A glutamate sits on a strand of rubredoxin, just ahead of a cysteine-bearing loop, and that patch is our target. Our binder is a nanobody. Every structure here is computed, and every effect on binding is a model's judgment rather than a measurement.

Here is the target: MGSSTSPRMEWIWHTEVDKMAKYECQVCGYVYDEAEGDPDNDIPAGTKWEDLPDDWVCPVCGASKDQFEKIED

And here is the starting nanobody: EVQLVESGGGLVRAGGSLRLSCAASLRYSISDFYLVGWFRQDPGKEREFVAAIRIREGRPSYPDSVKGRFTISKDNARNAVYLQMNNLKPEDTAVYYCAVREDVYSSGGGYRYWGQGTQVTVSS

Co-folded model of the target and the binder:
């Protein structure tokens, strides 16, 4: 998988890392931040939303993943 | 530094009603917050989410444990948020806290400012 990138491609990758996403629980307002994960529940920092187990729930109110919305912008 | 003050707690028999109030300090309007929520806590347990209102939309949300019994609302003229609690059960006994979230950009729980709490005791 590894590919070497030009300095210009490195700039593109740096901006995409800045786009780690956040998701808000629509019940209680808890924000899942991909950059921080949920380590108290064995979800390490950097875990993308699509990689969260389907049975993961909001650590504050217990809402399922389908009650979360991606925070745009 | 937002200061929040809860009031309206007390002792009530099962089946009764109480209305809690959450007032913000005079320097802040509740219309400036993104989210106002109510939480409750038994001694030795984690805080439990009870209700929230998304201020701009006026949209309330509740966990199943209180849905249909509790109603959160806002009153911009009185600079306050209310939690109407009906058909109270002994299991609702707890200290109730209001909290505010200024925006969605902080990660985690995200409620930055909390009140001191008001005791609700429901006797059987």
């Amino acid at each position: 998988m590894g590919s070497s990138t030009s300095p210009r491609m490195e700039w593109i990758w740096h901006t995409e890392v800045d786009k780690m996403a956040k998701y808000e629980c629509q019940v209680c307002g808890y924000v899942y931040d991909e950059a921080e994960g949920d380590p108290d529940n064995d979800i390490p920092a950097g875990t993308k939303w699509e990689d969260l187990p389907d049975d993961w729930v909001c650590p504050v109110c217990g809402a399922s993943k389908d009650q979360f919305e991606k925070i745009e912008d | 530094e937002v200061q929040l003050v809860e009031s309206g707690g007390g002792l009530v028999r099962a089946g009764g009603s109480l209305r809690l109030s959450c007032a913000a300090s005079l320097r802040y309007s509740i219309s400036d917050f993104y989210l106002v929520g109510w939480f409750r806590q038994d001694p030795g347990k984690e805080r439990e989410f009870v209700a929230a209102i998304r201020i701009r939309e006026g949209r309330p949300s509740y966990p199943d444990s209180v849905k249909g019994r509790f109603t959160i609302s806002k009153d911009n003229a009185r600079n306050a948020v209310y939690l109407q609690m009906n058909n109270l059960k002994p299991e609702d006994t707890a200290v109730y806290y209001c909290a505010v979230r200024e925006d969605v950009y902080s990660s985690g729980g995200g409620y930055r400012y909390w009140g001191q709490g008001t005791q609700v005791t429901v006797s059987s």

Numbering runs sequentially along each chain, without an antibody scheme. That glutamate is target Glu24, and at the start it meets binder Tyr34 and Arg54. The binder's framework Phe49 rests on target Val27, Cys28 and Cys61, while CDR3 reaches across to target Lys22, Val31 and Ile71. We compare each trial with the baseline, the best design so far.

Trial 1 makes the CDR3 edit Ser106Tyr, and computed binding goes up. Either side chain only grazes target Val31, so the benefit may be indirect. Binder Arg101 gains a salt bridge to target Glu24, and binder Tyr105 replaces Val104 against target Ile71 and hydrogen-bonds to the target's Glu72 backbone. Binder Gly108 loses its backbone bond to target Val31. We carry the edit forward.

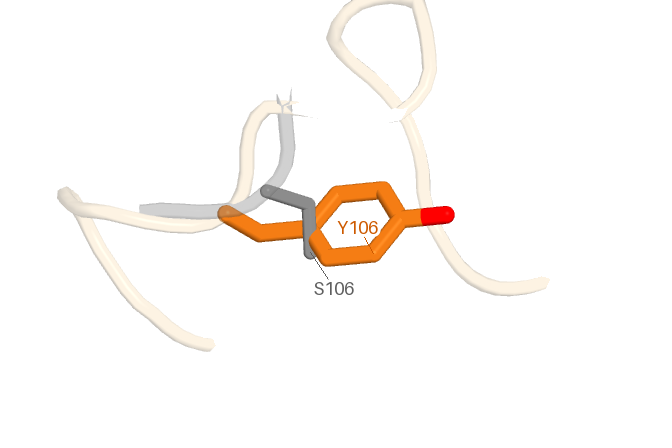
Ser106Tyr, with the old side chain gray and the new one orange; target residues, otherwise blue, are too distant to appear. Each close-up shows one of several predicted models, with close polar atoms joined by dashes; only those that persist from model to model count as bonds in the text.

Trial 2 combines Arg101Ser, Tyr105Arg and Tyr106Trp in CDR3. The modelled interaction gets much weaker. Serine loses the arginine's links to target Glu24 and the Gly29 backbone. Position 105 keeps target Ile71 but gives up Lys22, Glu72 and Asp73, and the tryptophan finds no lasting partner. Any of these could contribute.

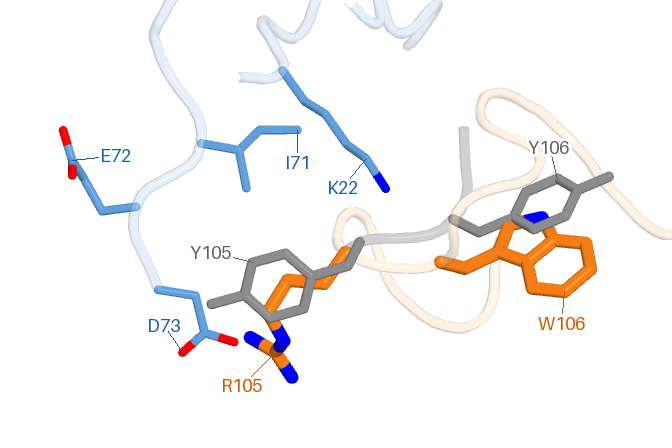
Tyr105Arg and Tyr106Trp beside target Lys22, Ile71, Glu72 and Asp73.

In trial 3, Tyr28Thr in CDR1, with Glu57Tyr and Pro60Thr in CDR2, is predicted to weaken binding. None of these positions touches the target consistently, before or after, so the contacts don't explain the result.

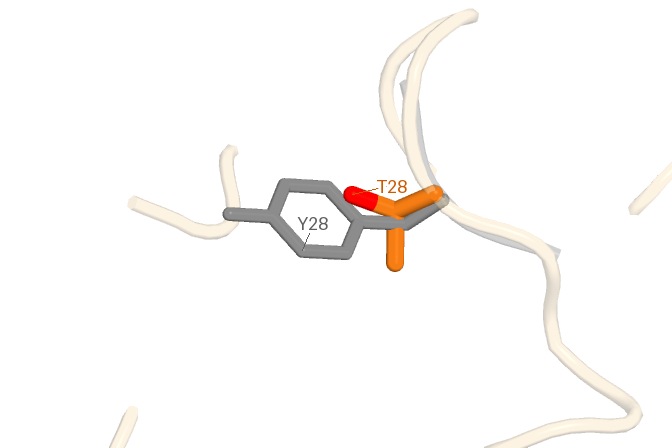
Tyr28Thr, with no target residue near enough to draw.

With trial 4, Tyr106His and Ser107Phe in CDR3, computed binding goes down sharply. Binder Ser107 lies against target Lys22, Val31 and Asp33, hydrogen-bonding to the aspartate. Phenylalanine has no hydroxyl to offer and leans on target Lys22 and Ile71 instead. That may be the cost, though the histidine also loses a faint touch on target Val31.

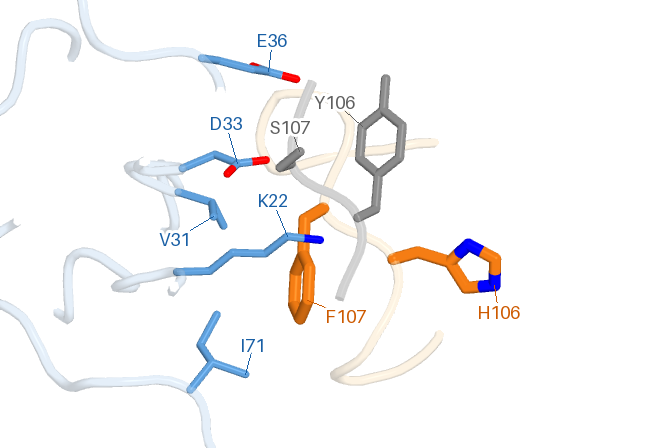
Ser107Phe and Tyr106His with target Lys22, Val31, Asp33, Glu36 and Ile71.

Trial 5 pairs Ser61Asp in CDR2 with Tyr105Glu in CDR3, and the modelled interaction gets far weaker. The aspartate still touches target Val27 but loses the serine's bond to its backbone. The glutamate retains only target Ile71, and binder Arg59 loses its bond to target Gln26. Added negative charge plausibly suits this acidic target poorly.

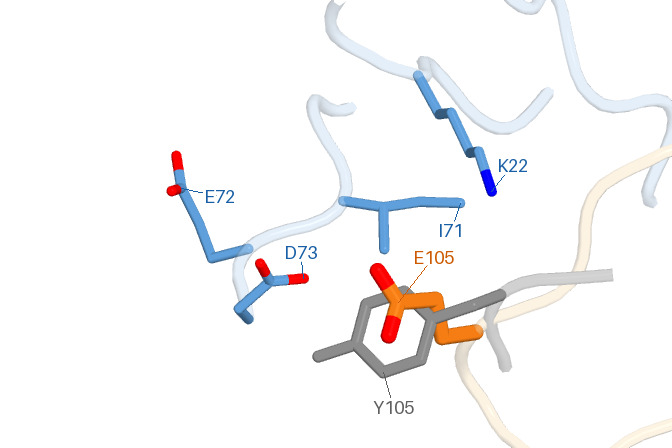
Tyr105Glu near target Lys22, Ile71, Glu72 and Asp73.

Trial 6, Arg101Ser with Gly110Asp in CDR3, is predicted to weaken binding greatly. The variant has no reliable placement, so we must reason from the baseline. Serine removes the charge that pairs with target Glu24, while aspartate may crowd the spot where glycine skims target Gly29, Tyr30 and Val31.

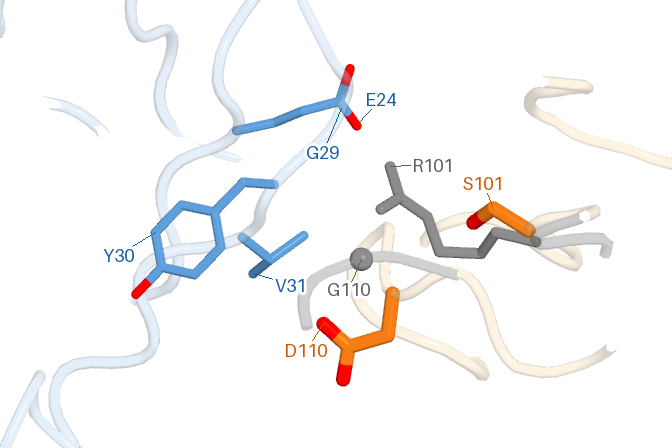
Gly110Asp and Arg101Ser laid onto the baseline pose, with target Glu24, Gly29, Tyr30 and Val31.

For trial 7 we have Tyr34Lys in CDR1 and Arg54Glu in CDR2. Computed binding goes far down, and the pose becomes uncertain. Both original residues bond to target Glu24, and the arginine also reaches the backbone of target Cys25 and Gln26. Reversing its charge would probably set one carboxylate against another.

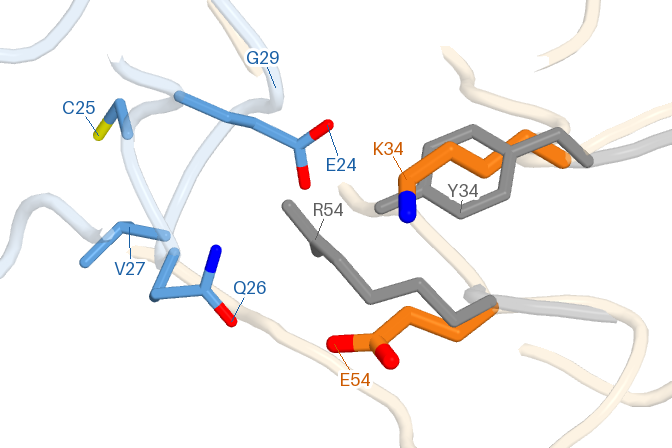
Arg54Glu and Tyr34Lys superimposed on the baseline pose, around target Glu24, Cys25 and Gln26.

Trial 8 brings Leu35Met, Arg54Lys and Arg101Gln, one in each CDR, and the modelled interaction weakens greatly. No dependable pose emerges. In the baseline, the leucine sits on target Gly29 and both arginines pair with target Glu24. Lysine keeps the charge without arginine's spread of hydrogen-bond donors, and glutamine is neutral, so that network may unravel.

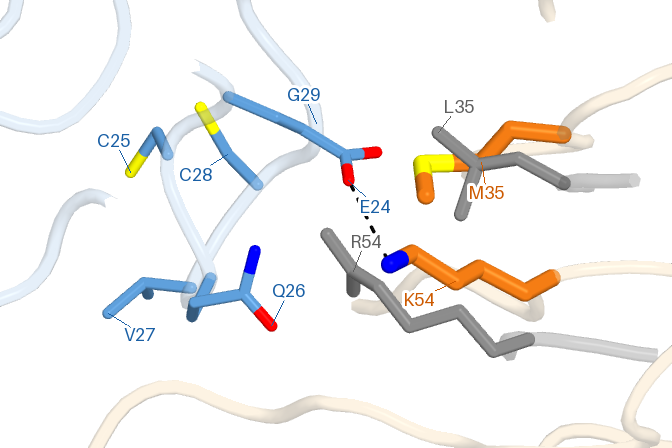
Arg54Lys and Leu35Met along target Glu24 through Gly29.

In trial 9, Ser61Ala in CDR2 and Tyr111Arg in CDR3 send computed binding steeply down. The original residues hydrogen-bond to the target's backbone, at Val27 and Cys28 respectively. Removing their hydroxyls may loosen the hold on this loop, although the new pose is too uncertain to tell.

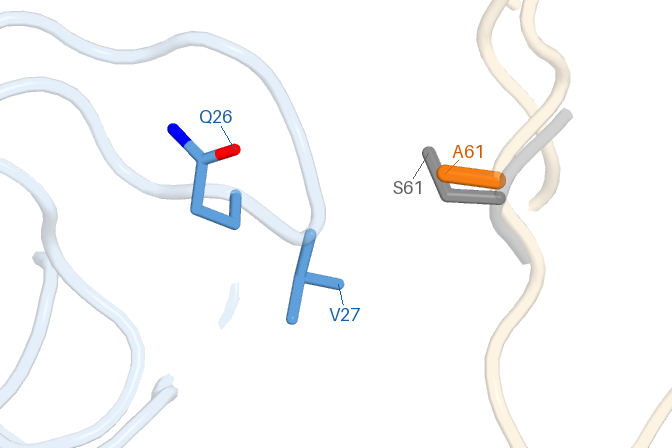
Ser61Ala next to target Gln26 and Val27.

Trial 10 takes Tyr34His and Leu35Val in CDR1, plus Gly110Ala in CDR3. Together they are predicted to weaken binding substantially, leaving no trustworthy pose. The shorter CDR1 side chains may fall short of target Glu24 and Gly29, or alanine's methyl may not fit beside the target strand.

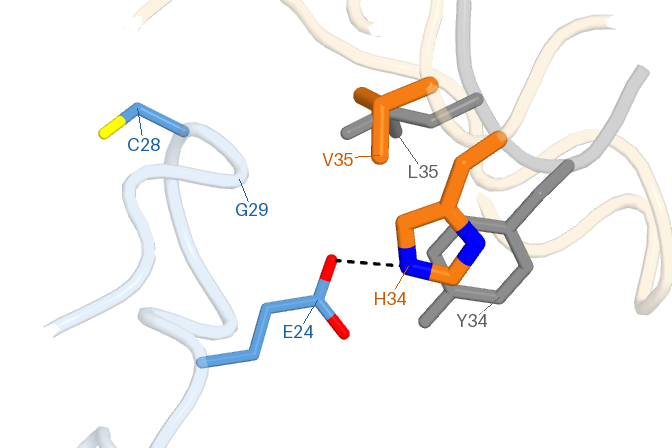
Leu35Val and Tyr34His with target Glu24, Cys28 and Gly29.

Trial 11 combines Leu35Ile and Val36Ala in CDR1 with Arg54Trp in CDR2, and the modelled interaction gets stronger. Tryptophan gives up the arginine's salt bridge and backbone bonds, but hydrogen-bonds to target Glu24 and lies across it, Gln26, Val27 and Gly29. A broad ring carrying its own donor seems well suited here. The isoleucine only brushes target Cys28 and Gly29, and position 36 stays off the interface.

Elsewhere, binder Phe39 meets target Val60, binder Val104 returns to target Ile71, and binder Gly109 bonds backbone to backbone with target Val31. Binder Tyr105 releases target Ile71, Glu72 and Asp73. We can't credit one edit alone, and all three enter the baseline.

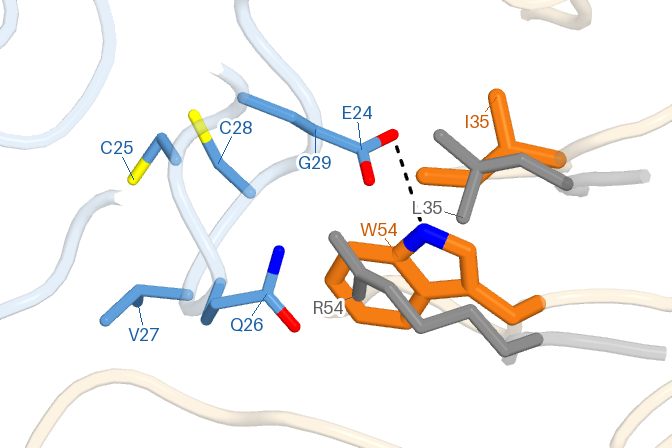
Arg54Trp and Leu35Ile along target Glu24 through Gly29.

Trial 12 is a single CDR3 edit, Tyr105Pro, and computed binding goes down a long way. The tyrosine rests on target Lys22, whereas proline touches target Val31. Packing is also lost between binder Trp54 and target Glu24, and between binder Val104 and target Ile71. Proline removes the aromatic ring and constrains the backbone, which may reshape the loop.

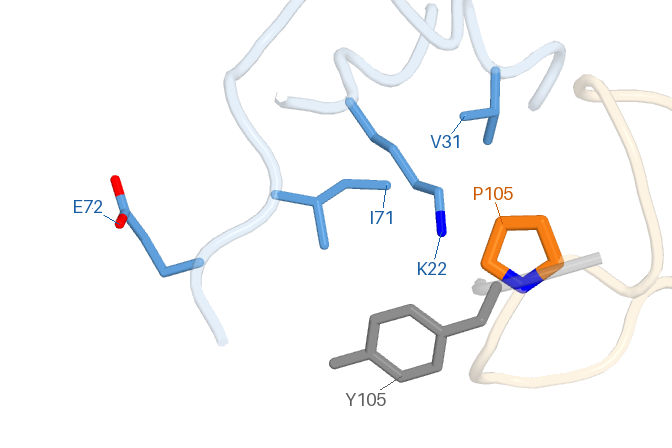
Tyr105Pro among target Lys22, Val31, Ile71 and Glu72.

With Tyr34Leu in CDR1 and Gly109Tyr in CDR3, trial 13 makes the modelled interaction much weaker. Leucine cannot supply the tyrosine's hydrogen bond to target Glu24, and a bulky residue at 109 may disrupt backbone pairing with target Val31. Both are inferences, since the variant cannot be placed reliably.

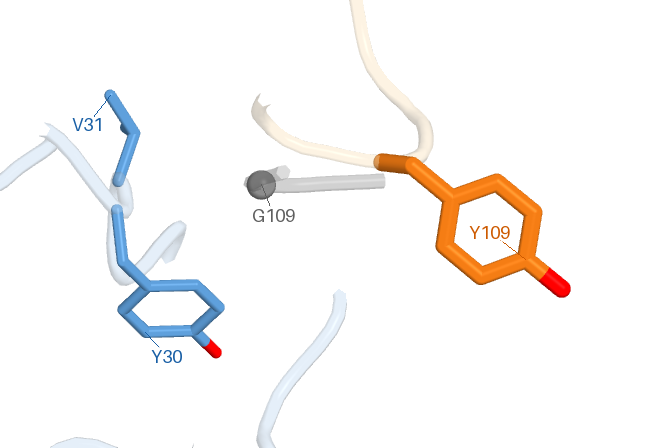
Gly109Tyr laid onto the baseline pose, beside target Tyr30 and Val31.

Trial 14, Phe33Leu in CDR1 with Ser107Ala in CDR3, is predicted to strengthen binding. Binder position 33 has no persistent target contact either way, and in this baseline position 107 merely grazes target Glu36, as it still does with alanine. The contacts leave the gain unexplained. Both edits carry forward.

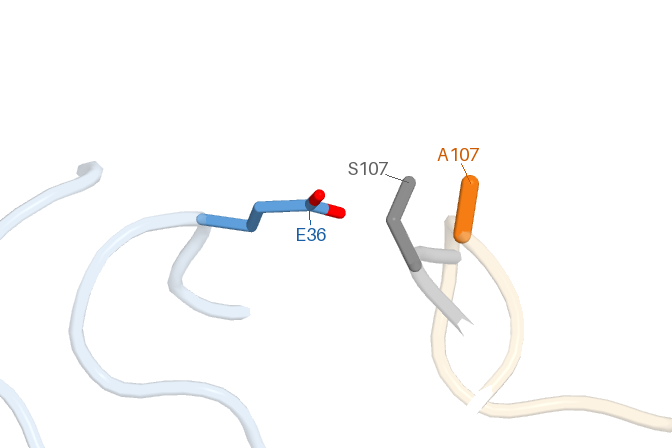
Ser107Ala near target Glu36.

Trial 15 makes Tyr34Phe in CDR1 and Arg59Ser in CDR2, and computed binding goes down heavily. There is no convincing pose. Phenylalanine keeps the ring but lacks the hydroxyl for target Glu24, while serine is probably too short to reproduce the arginine's bonds to target Gln26 and its backbone. Either loss could matter.

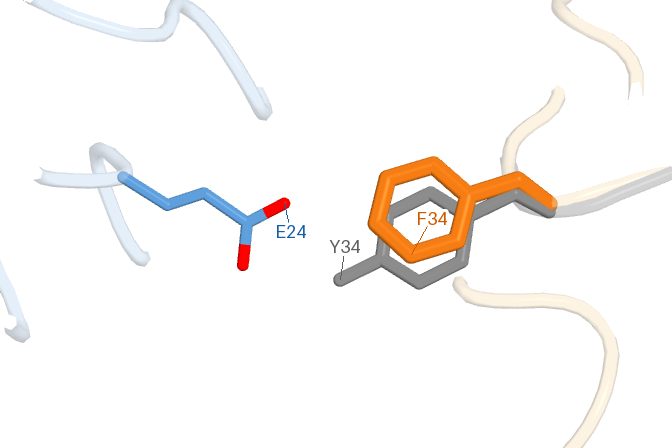
Tyr34Phe superimposed on the baseline pose, with target Glu24.

In trial 16, Trp54Arg in CDR2 and Ala107Ser in CDR3 restore two starting residues. The modelled interaction gets far weaker. Arginine recovers its salt bridge to target Glu24 and bonds to the backbone of target Cys25, Gln26 and Val27, but packs only against Gln26. Serine just skims target Lys22, Asp33 and Glu36. Binder Tyr111 replaces Ala52 against target Cys28, binder Arg59 loses the target's Gln26 backbone, and binder Tyr105 leaves target Val31. This suggests that tryptophan's coverage outweighs arginine's polar bonds, though the edits aren't separated.

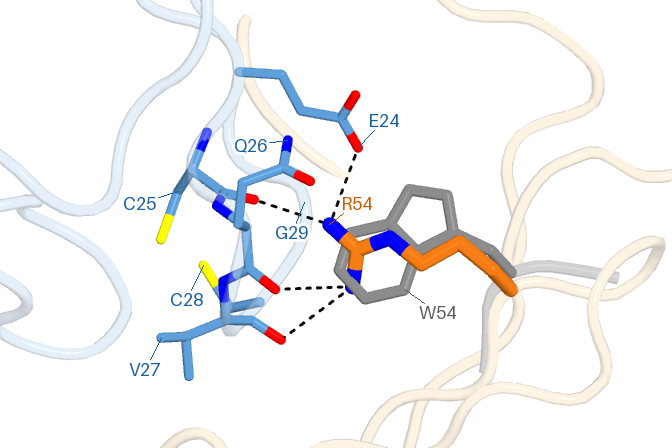
Trp54Arg along target Glu24 through Gly29.

So the best design comes from trial 14, and it is predicted to bind far more strongly than the start. It carries Phe33Leu, Leu35Ile, Val36Ala, Arg54Trp, Ser106Tyr and Ser107Ala.

Here is its sequence: EVQLVESGGGLVRAGGSLRLSCAASLRYSISDLYIAGWFRQDPGKEREFVAAIWIREGRPSYPDSVKGRFTISKDNARNAVYLQMNNLKPEDTAVYYCAVREDVYYAGGGYRYWGQGTQVTVSS

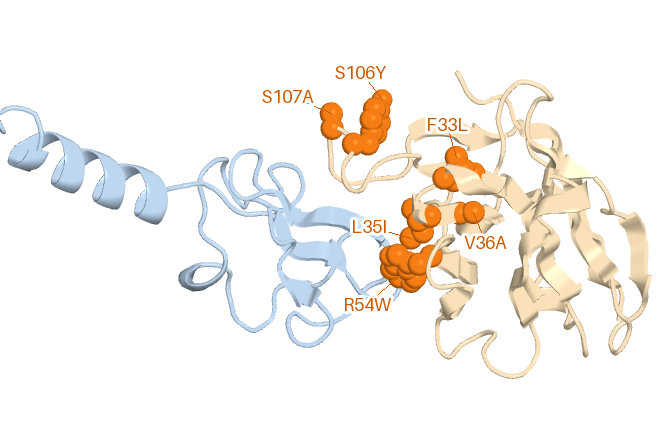
The whole final complex, with the target pale blue, the binder pale orange and side chains that differ from the start as orange spheres.

What, then, does this target want? Around target Glu24, the predictions favor a hydroxyl from binder Tyr34, a positive charge from Arg101 and a broad, hydrogen-bonding ring from Trp54. Along target Gln26 to Cys28, they favor the donors of binder Arg59, Ser61 and Tyr111. Binder Phe49 and Ala52 cover that same loop, with Phe39 on target Val60.

In CDR3, they favor Val104 against target Ile71, and Tyr105, which in the final model lies on target Lys22, Val31 and Asp33 and hydrogen-bonds to Asp33 and Glu36. Binder glycines 108 and 109 offer their backbones to target Glu36 and Val31. Binder Tyr106, the only gain isolated by a single edit, appears to help indirectly.

The predictions argue against stripping Glu24 of its partners, adding acidic residues at the interface, putting proline at binder position 105, or adding bulk at 107, 109 and 110. Apart from the proline, those cautions come from combined edits, so treat them as patterns rather than verdicts on single residues.